Mutations in a nanobody designed against a bacterial RNA polymerase sigma subunit

The target, RNA polymerase subunit sigma (possibly one domain of it): MTESRATIARKKRFERLVAVLHRDMYRYAVWLNRDPGIAEDVVQEALLRAWKSLDSLRDDSAAKQWVLTIVRRENARYFERKRLETVDVDNLTPAQSLIIAEDEDSDTDDMRRALFELEDDYREPLVLQVLLGYTTDEIAALMGIKAGAVLTRLHRARHKLKAQFDTGATS

The starting nanobody, numbered sequentially rather than by an antibody scheme: EVQLVESGGGLVQAGESLRLSCAASGSLDGVLAWGWYRQPPGKQREGVAAILWGGDTYYAESVKGRFAISKANAKNTVYLQMNSLRPEDTAVYYCKVFTFFGSYWGQGTQVTVSS

This is the structural model for those sequences.
């Protein structure tokens, strides 16, 4: 069977979007679920859904927010599925959430640990703003909360992390 | 990967001003804060000033009103304006950047304030 010109164009559009956005999808997923392996799985599922839904993306300038919304939804579905599949999870959940790779720099590990210890409500808007460059309004739309709540959570995130900036002098 | 280079230190007299600069030589991604620290002769290193990603600033009590931290995001550069310098401000000054991927120290620049 011969692919149509429209089908070829659709595949090329998707490949260009993935080439630009895959890094952001992965970074977001890692910080949402605190696990690189889970993040890889979530991103793969998000890519499949993005392909199936590509026609709903009217303007490529909105592609970043659109695909990160898919990542957020897939992350939620992953944990909903995992909750239903695991019956004896009490011992695994604390151990899994505390496992942080310690293979780089001790300062890197301390900052990474502090960020992972933030509650999800504070960590997510911080990641979106500082790492991914989102505005307050964009974060509010993605998370389904008011812009005022985003500002409050960012203020609290800064306060909770402030100790890392003051105490970075210890060797 | 990332290297921070401080500049602008030197010998000045009490009451004078200095402006320190700290520039990153590599790509910085996910910057949460910049900080200035100092180590006076024979003493432990202490925090001086910090500027967070949102623009909020923090200062040690001993420098409030005399020092001002600022940043130029386009240049990956942070500054410390030091006014009304005193002999007790004599120290090696270090910059530090805090990122999602780690924290990095500069090599330090000497500031000496004579009476």
């Amino acid at each position: 069977m011969t692919e149509s010109r429209a089908t070829i164009a659709r595949k090329k559009r998707f490949e260009r979007l993935v080439a630009v956005l895959h890094r952001d999808m992965y970074r977001y997923a890692v910080w949402l679920n605190r696990d690189p392996g889970i993040a890889e799985d979530v991103v793969q599922e998000a890519l499949l859904r993005a392909w199936k839904s590509l026609d709903s993306l009217r303007d490529d300038s909105a592609a970043k927010q659109w695909v990160l919304t898919i990542v957020r939804r897939e992350n939620a579905r992953y944990f909903e599925r995992k909750r239903l599949e695991t019956v004896d999870v009490d011992n695994l959940t604390p151990a899994q959430s505390l496992i942080i790779a310690e293979d780089e720099d001790s300062d890197t590990d301390d900052m990474r640990r502090a960020l992972f210890e933030l509650e999800d409500d504070y960590r997510e808007p911080l990641v979106l703003q500082v790492l991914l460059g989102y505005t307050t309004d964009e974060i509010a739309a993605l998370m389904g909360i008011k812009a005022g709540a985003v500002l409050t959570r960012l203020h609290r995130a800064r306060h909770k992390l402030k100790a890392q900036f003051d105490t970075g002098a210890t060797s | 990967e990332v290297q921070l280079v401080e500049s602008g230190g030197g010998l000045v007299q009490a009451g004078e001003s200095l402006r320190l600069s700290c520039a990153a030589s590599g790509s910085l991604d996910g910057v949460l804060a910049w900080g200035w620290y100092r180590q006076p002769p024979g003493k432990q290193r202490e925090g001086v000033a910090a500027i967070l990603w949102g623009g909020d600033t923090y200062y040690a009590e001993s420098v409030k009103g005399r020092f001002a931290i600022s940043k130029a995001n386009a240049k990956n550069t942070v500054y410390l304006q030091m006014n009304s310098l005193r002999p007790e401000d004599t120290a090696v000054y270090y910059c530090k950047v805090f990122t999602f991927f780690g924290s990095y120290w500069g090599q330090g620049t000497q500031v000496t304030v004579s009476s």

All structures and binding outcomes here were computed, not measured.

1. The first design put phenylalanine in place of Trp53, in the nanobody's CDR2, and it scored level with the starting sequence, which remained the reference. Both rings lay against target Leu126, Val130 and Arg158, but only the indole could hydrogen-bond to Gln129. That bond was apparently dispensable so long as an aromatic ring covered the patch.

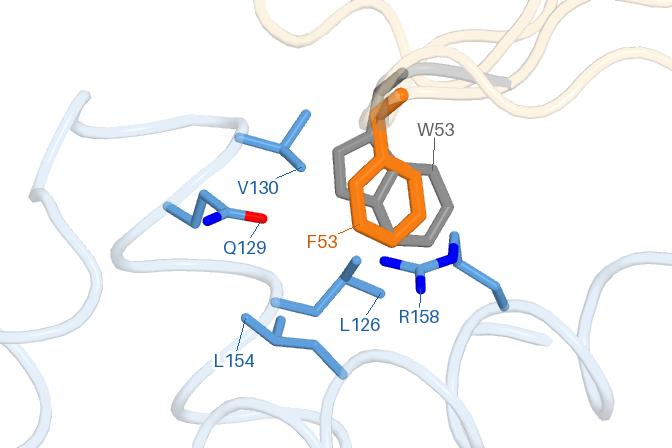
Phenylalanine (orange) in place of Trp53 (gray), with target Leu126, Gln129, Val130, Leu154 and Arg158 (blue). The close-ups each come from a single predicted structure, whose polar contacts are dashed; the text follows the consensus of the predictions, so the two can differ.

2. Valine in place of Leu52 in CDR2, with asparagine in place of Thr99 in CDR3, ranked worse. The shorter valine kept target Arg158 but no longer reached Phe165, while Asn99 found no stable partner where threonine had grazed Met111. The nanobody shifted, and its Asp29 lost a salt bridge to target Arg27. Either mutation could have been responsible.

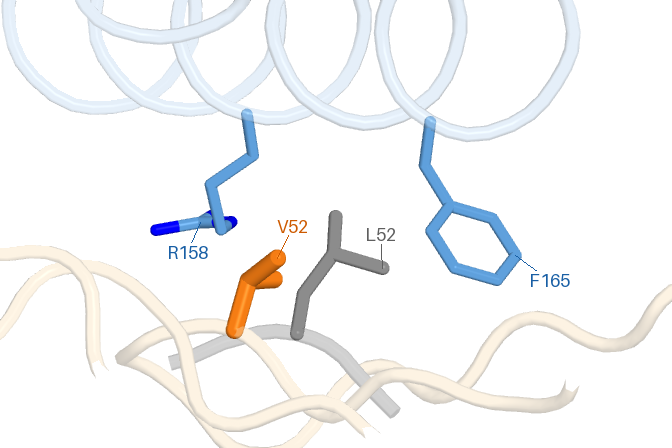
Valine in place of Leu52, near target Arg158 and Phe165.

3. With glutamate in place of Leu32 in CDR1 and arginine in place of Gly102 in CDR3, the nanobody was far less likely to bind, by the model. No reliable binding orientation emerged. Leu32 had sat among target Met111, Leu115, Leu126 and Val130, where a carboxylate would probably be costly to bury. Gly102 had only brushed target Thr108, though a bulky arginine there may have contributed.

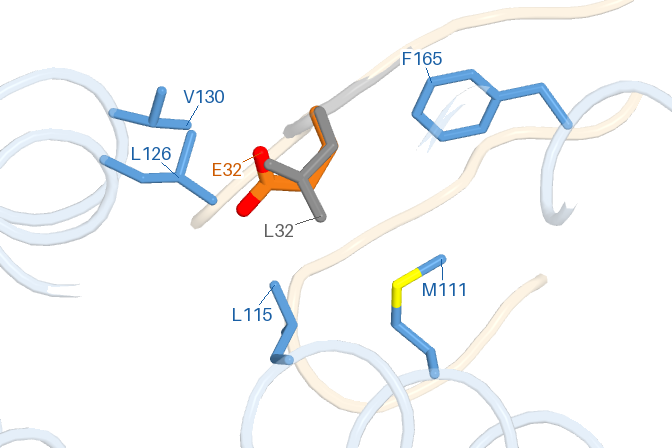
Glutamate in place of Leu32, laid onto the earlier design's pose, with target Met111, Leu115, Leu126, Val130 and Phe165.

4. Threonine in place of Leu32 and leucine in place of Tyr58 in CDR2 gave a design that scored below the reference. Of its predecessor's hydrophobic partners on the target, the small, polar threonine retained only Leu115. Leu58 still met target Lys162 and added Phe165, but the nanobody moved, breaking the salt bridge from its Asp56 to Arg158 and the hydrogen bond from its Tyr37 to the Phe165 backbone.

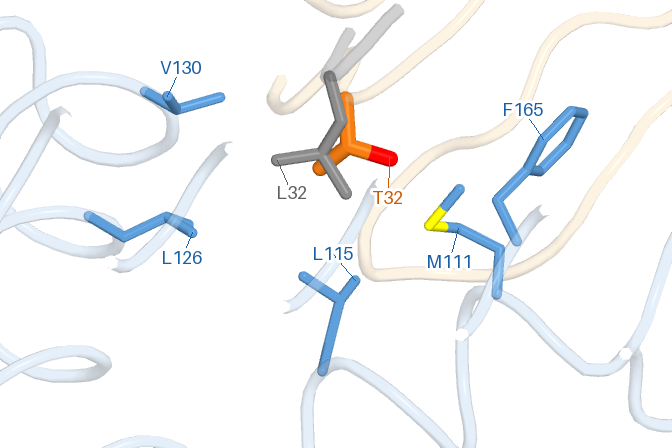
Threonine in place of Leu32, with target Met111, Leu115, Leu126, Val130 and Phe165.

5. Two CDR3 mutations, methionine in place of Phe98 and tryptophan in place of Phe100, were expected to reduce affinity sharply. The model could not place this nanobody with confidence. Phe100 had occupied a pocket lined by target Trp31, Leu115, Leu126, Val127, Val130 and Leu131, and Phe98 had rested on Met111, Gln164 and Phe165. An indole may be too large for that pocket, although the loss of the ring at 98 could also have mattered.

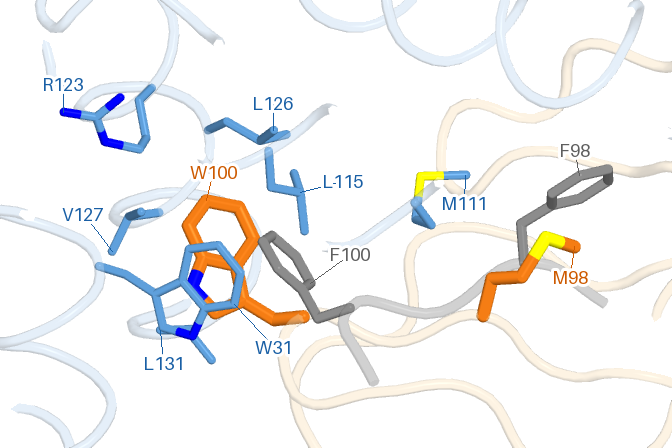
Methionine in place of Phe98 and tryptophan in place of Phe100, with target residues including Trp31, Met111, Leu115 and Leu126.

6. Valine in place of Thr99, together with histidine in place of Phe101 in CDR3, ranked worse. Position 99 remained at the fringe of target Met111. Phe101 had leaned on target Arg27 and Leu131, whereas histidine left both and only skimmed Arg112. A polar ring may suit this spot poorly, but the two mutations were not separated.

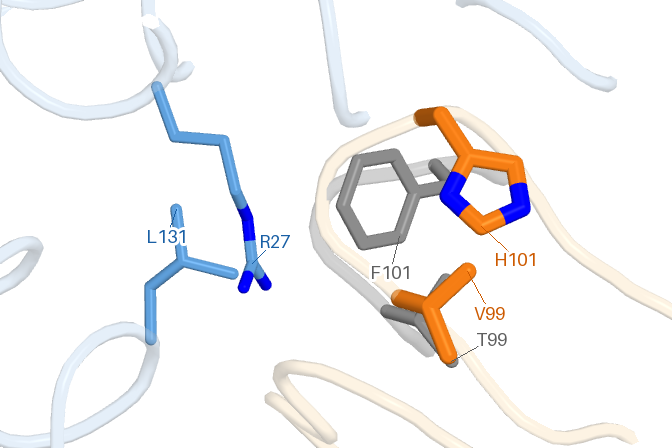
Valine in place of Thr99 and histidine in place of Phe101, near target Arg27 and Leu131.

7. Glutamate in place of Asp29 and tryptophan in place of Ala33, both in CDR1, were expected to enhance affinity, and this design became the reference. The longer acid preserved the salt bridges to target Arg23 and Arg27. Trp33 kept alanine's contact with target Phe165 and added a hydrogen bond to Gln164. The nanobody also resettled, bringing its Leu32 and Trp53 onto target Leu161 while its Leu52 and Phe98 came off Phe165. The gain could have come from either mutation or the new fit.

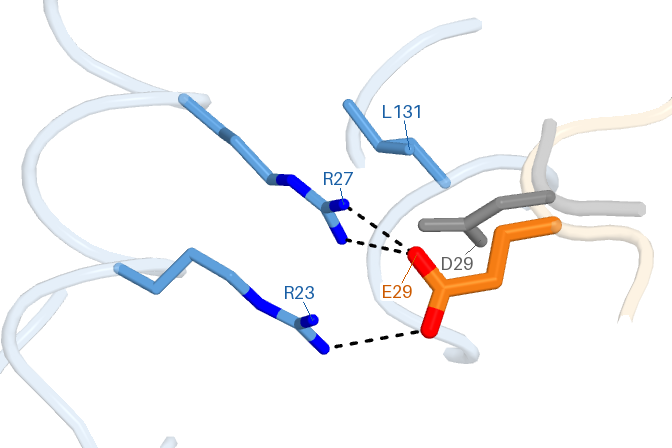
Glutamate in place of Asp29, with target Arg23, Arg27 and Leu131.

8. A design with tyrosine in place of Gly30 and proline in place of Leu32, both in CDR1, scored far below the reference. Its position on the target was left uncertain. Gly30 had lain at the edge of target Val130 and Leu131, and Leu32 against Leu115, Leu126, Val130 and Leu161. Replacing a flexible glycine and introducing a rigid proline may well have distorted the loop.

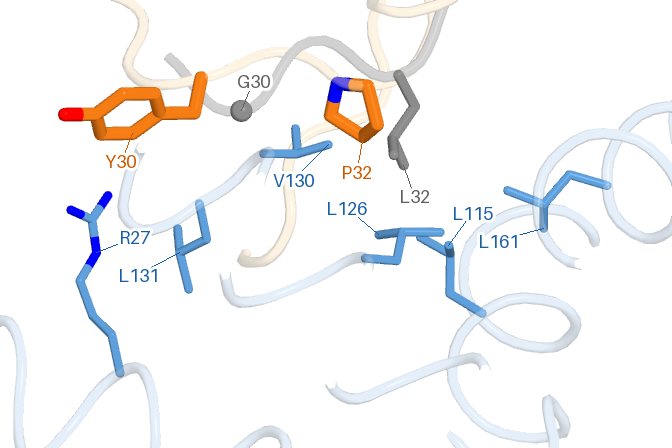
Tyrosine in place of Gly30 and proline in place of Leu32, with target residues including Leu115, Leu126, Val130 and Leu131.

9. Phenylalanine in place of both Leu52 and Trp53 ranked better, and the pair was carried into the new reference. Leu52 had been touching only target Arg158; the ring extended to Leu161, Lys162 and Phe165 as well. Phe53 kept tryptophan's nonpolar contacts and traded the Gln129 hydrogen bond for one from its backbone to Arg158. The nanobody's Asp56 gained a salt bridge to Lys162, although its Trp33 lost the bond to Gln164. Since Phe53 alone had been neutral in design 1, Phe52 was the likelier source of the gain, though the background had changed.

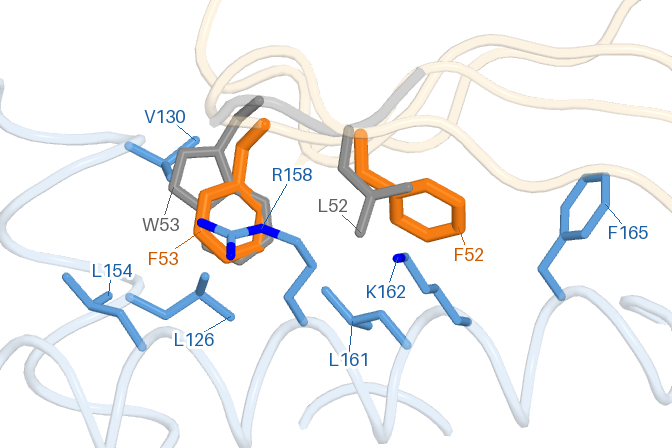
Phenylalanine in place of Leu52 and Trp53, with target residues including Leu126, Arg158, Leu161 and Phe165.

10. Tyrosine in place of Phe100 made the nanobody much less likely to bind, by the model. The ring stayed in its pocket and the hydroxyl hydrogen-bonded to the backbone of target Val127, but both this residue and the nanobody's Phe98 lost Leu115. The new bond probably could not repay the cost of fitting a polar group into a snug, oily site.

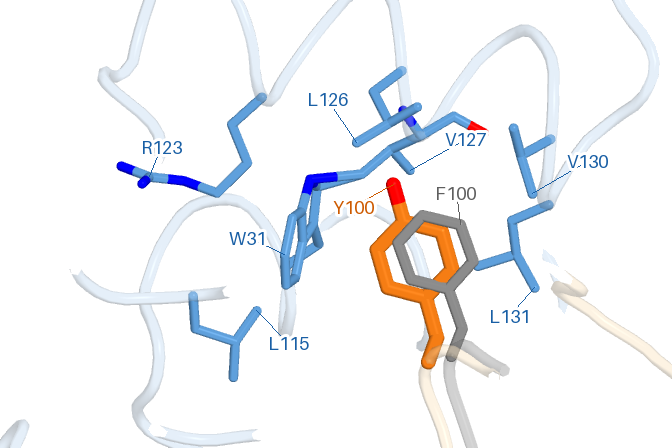
Tyrosine in place of Phe100, with target residues including Trp31, Leu115, Val127 and Leu131.

11. With valine in place of Phe101, the design scored above the reference and replaced it. Where the ring had pressed against target Arg27 and Leu131, valine made only glancing contact with these and Met111. The nanobody's Ser103 came against Met111, and its Tyr37 left Gly168. The contacts do not readily explain the gain; perhaps a smaller side chain let CDR3 settle more comfortably.

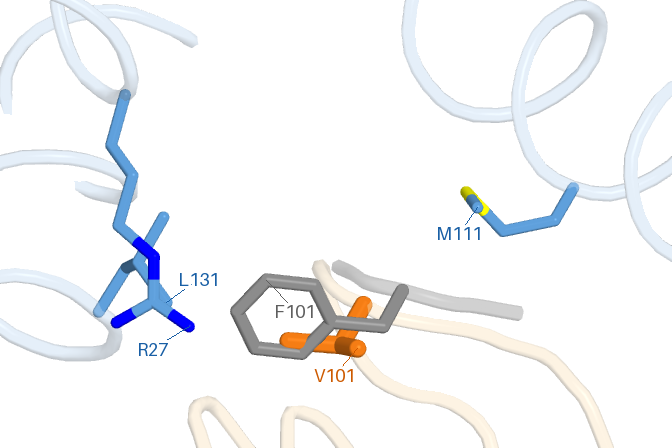
Valine in place of Phe101, near target Arg27, Met111 and Leu131.

12. Valine in place of Phe98 was expected to reduce affinity. It held on to target Met111 but fell short of Leu115. The nanobody's Leu32 also lost Val130 and Leu161, and its Phe53 lost Leu161, while new framework contacts with target Gly168 and Ala169 evidently did not compensate. The ring at 98 seemed to support the surrounding hydrophobic cluster.

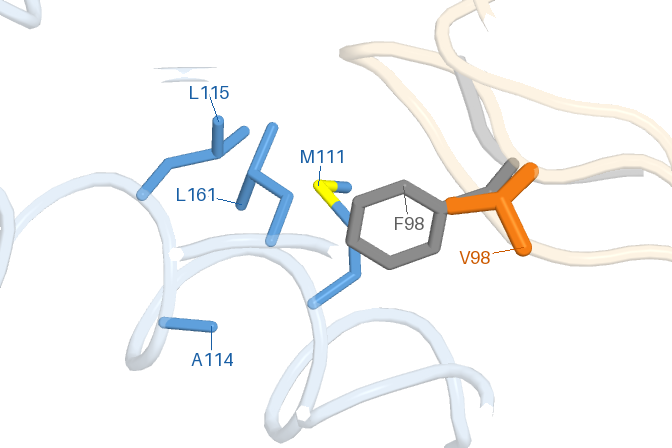
Valine in place of Phe98, with target Met111, Ala114, Leu115 and Leu161.

13. Phenylalanine in place of Leu32, with serine in place of Thr57 in CDR2, ranked far worse. Phe32 met the same target residues as leucine, and position 57 stayed marginal to Lys162. Elsewhere, the nanobody's Glu29 lost its salt bridge to Arg23, its Phe100 lost Leu126 and its Ser103 lost Met111. Crowding by the larger ring was a plausible cause, though the serine was not tested separately.

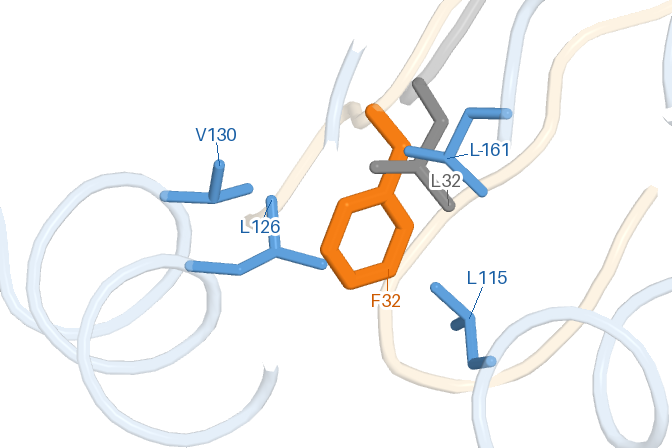
Phenylalanine in place of Leu32, among target Leu115, Leu126, Val130 and Leu161.

14. Isoleucine in place of Phe53 scored far below the reference. It touched only target Val130, giving up Leu126, Leu161 and Arg158, including the backbone hydrogen bond. Neighboring CDR2 contacts with target Phe165 and Lys162 were lost too. Hydrophobicity alone was apparently not enough: the branched side chain could not span the surface that either aromatic ring had covered.

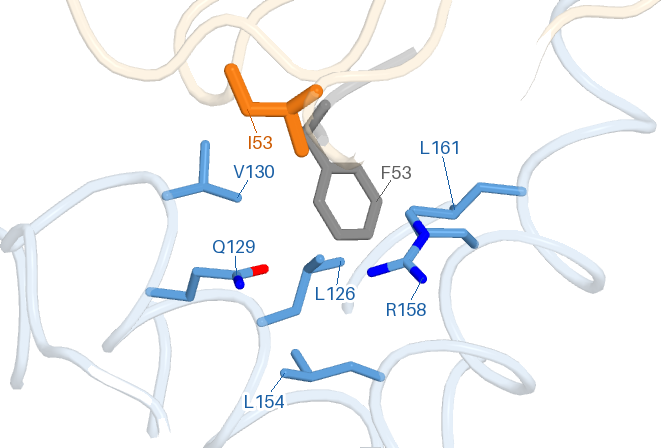
Isoleucine in place of Phe53, with target residues including Leu126, Val130, Arg158 and Leu161.

15. Valine in place of Leu32 and asparagine in place of Ser103 in CDR3 left the ranking about the same, and the reference stood. Valine retained only target Leu161, and the nanobody's Phe53 lost Leu161 and its bond to Arg158. Asn103 stayed on target Met111 and added a hydrogen bond to the Asp107 backbone. That bond may have offset the losses, or a smaller nonpolar residue at 32 may simply be tolerable.

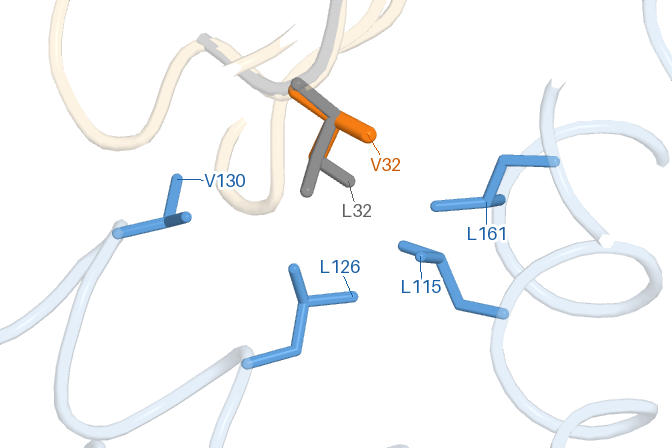
Valine in place of Leu32, with target Leu115, Leu126, Val130 and Leu161.

16. With tryptophan in place of Thr57, the nanobody was about as likely to bind as before, by the model, and the mutation was not kept. A faint contact with target Lys162 became a hydrogen bond from the nanobody's backbone. The indole itself found no partner, which probably explained why so much added bulk mattered so little.

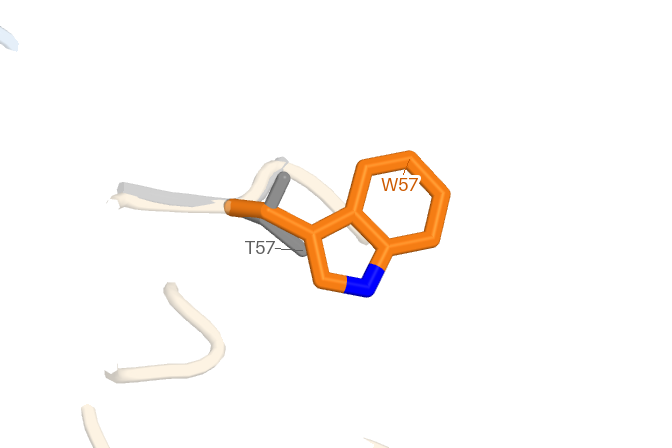
Tryptophan in place of Thr57, with no target residue close enough to be drawn.

17. Leucine in place of Phe100 was expected to reduce affinity greatly. It still met target Trp31, Val127, Val130 and Leu131 but missed Leu115 and Leu126. The nanobody's Phe98 also lost Leu115, and its Ser103 lost Met111. Taken with the tyrosine result, this suggested a pocket that needs filling by a flat, wholly nonpolar ring.

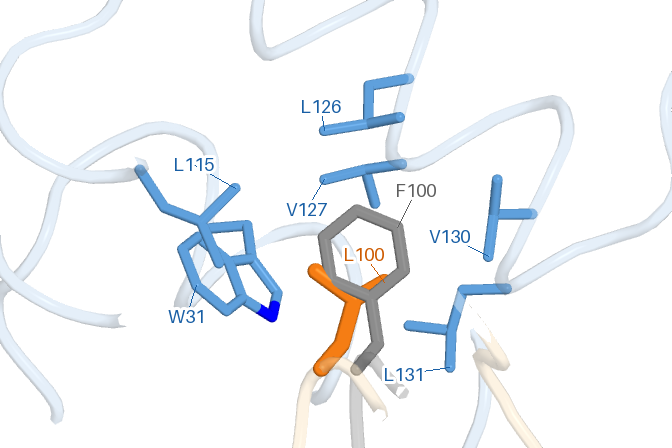
Leucine in place of Phe100, with target Trp31, Leu115, Leu126, Val127, Val130 and Leu131.

18. Valine in place of Phe52 scored about even with the reference, which was retained. Valine kept target Arg158 and Leu161 but gave up Lys162 and Phe165. The nanobody's Trp33 meanwhile reached Leu161 and regained its hydrogen bond to Gln164, perhaps making up the difference. A ring at 52 was thus not essential in this background, which tempers the reading of design 9.

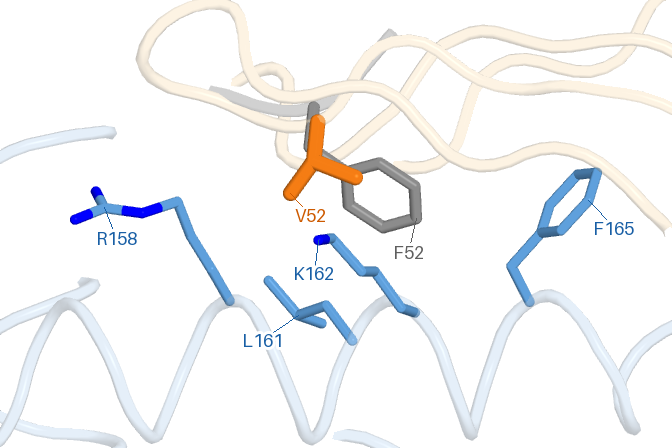
Valine in place of Phe52, with target Arg158, Leu161, Lys162 and Phe165.

The best design overall was design 11, which ranked far better than the start and had a confidently predicted interface. It carried glutamate in place of Asp29, tryptophan in place of Ala33, phenylalanine in place of Leu52 and Trp53, and valine in place of Phe101.

Its sequence: EVQLVESGGGLVQAGESLRLSCAASGSLEGVLWWGWYRQPPGKQREGVAAIFFGGDTYYAESVKGRFAISKANAKNTVYLQMNSLRPEDTAVYYCKVFTFVGSYWGQGTQVTVSS

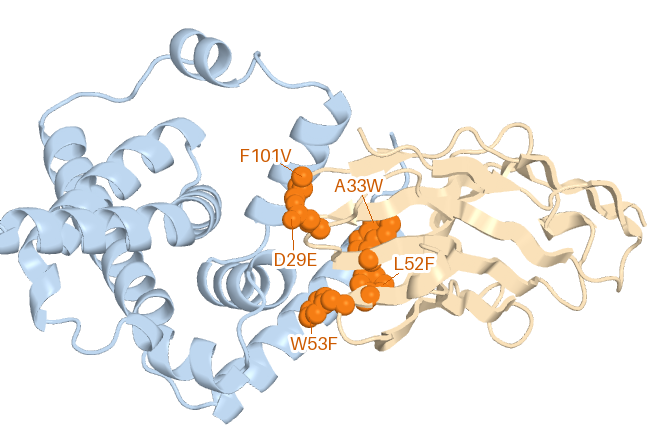
The final complex, with the target pale blue, the nanobody pale orange and the side chains that differ from the start as orange spheres.

Against this target, the predictions favor a closely fitted hydrophobic center. They favor phenylalanine at nanobody position 100, in the pocket around target Trp31, Leu115 and Leu126; an aromatic ring at 53, across Leu126, Val130 and Arg158; and phenylalanine at 98, against Met111 and Leu115. Position 32 appears to suit a modest aliphatic residue such as leucine, although it was only ever changed alongside another position.

At the rim, the favored model pairs acids at nanobody 29 and 56 with target Arg23 and Arg27, and Arg158 and Lys162, respectively, and surrounds target Phe165 with the rings of nanobody Trp33, Tyr37, Phe52 and Tyr58. Valine is preferred to phenylalanine at 101, while 52 and 57 allow some latitude. The predictions argue against trading the rings at 53, 98 or 100 for aliphatic side chains, against adding a hydroxyl at 100 even when it makes a hydrogen bond, and, less certainly, against polar, charged, bulky or proline residues at 32.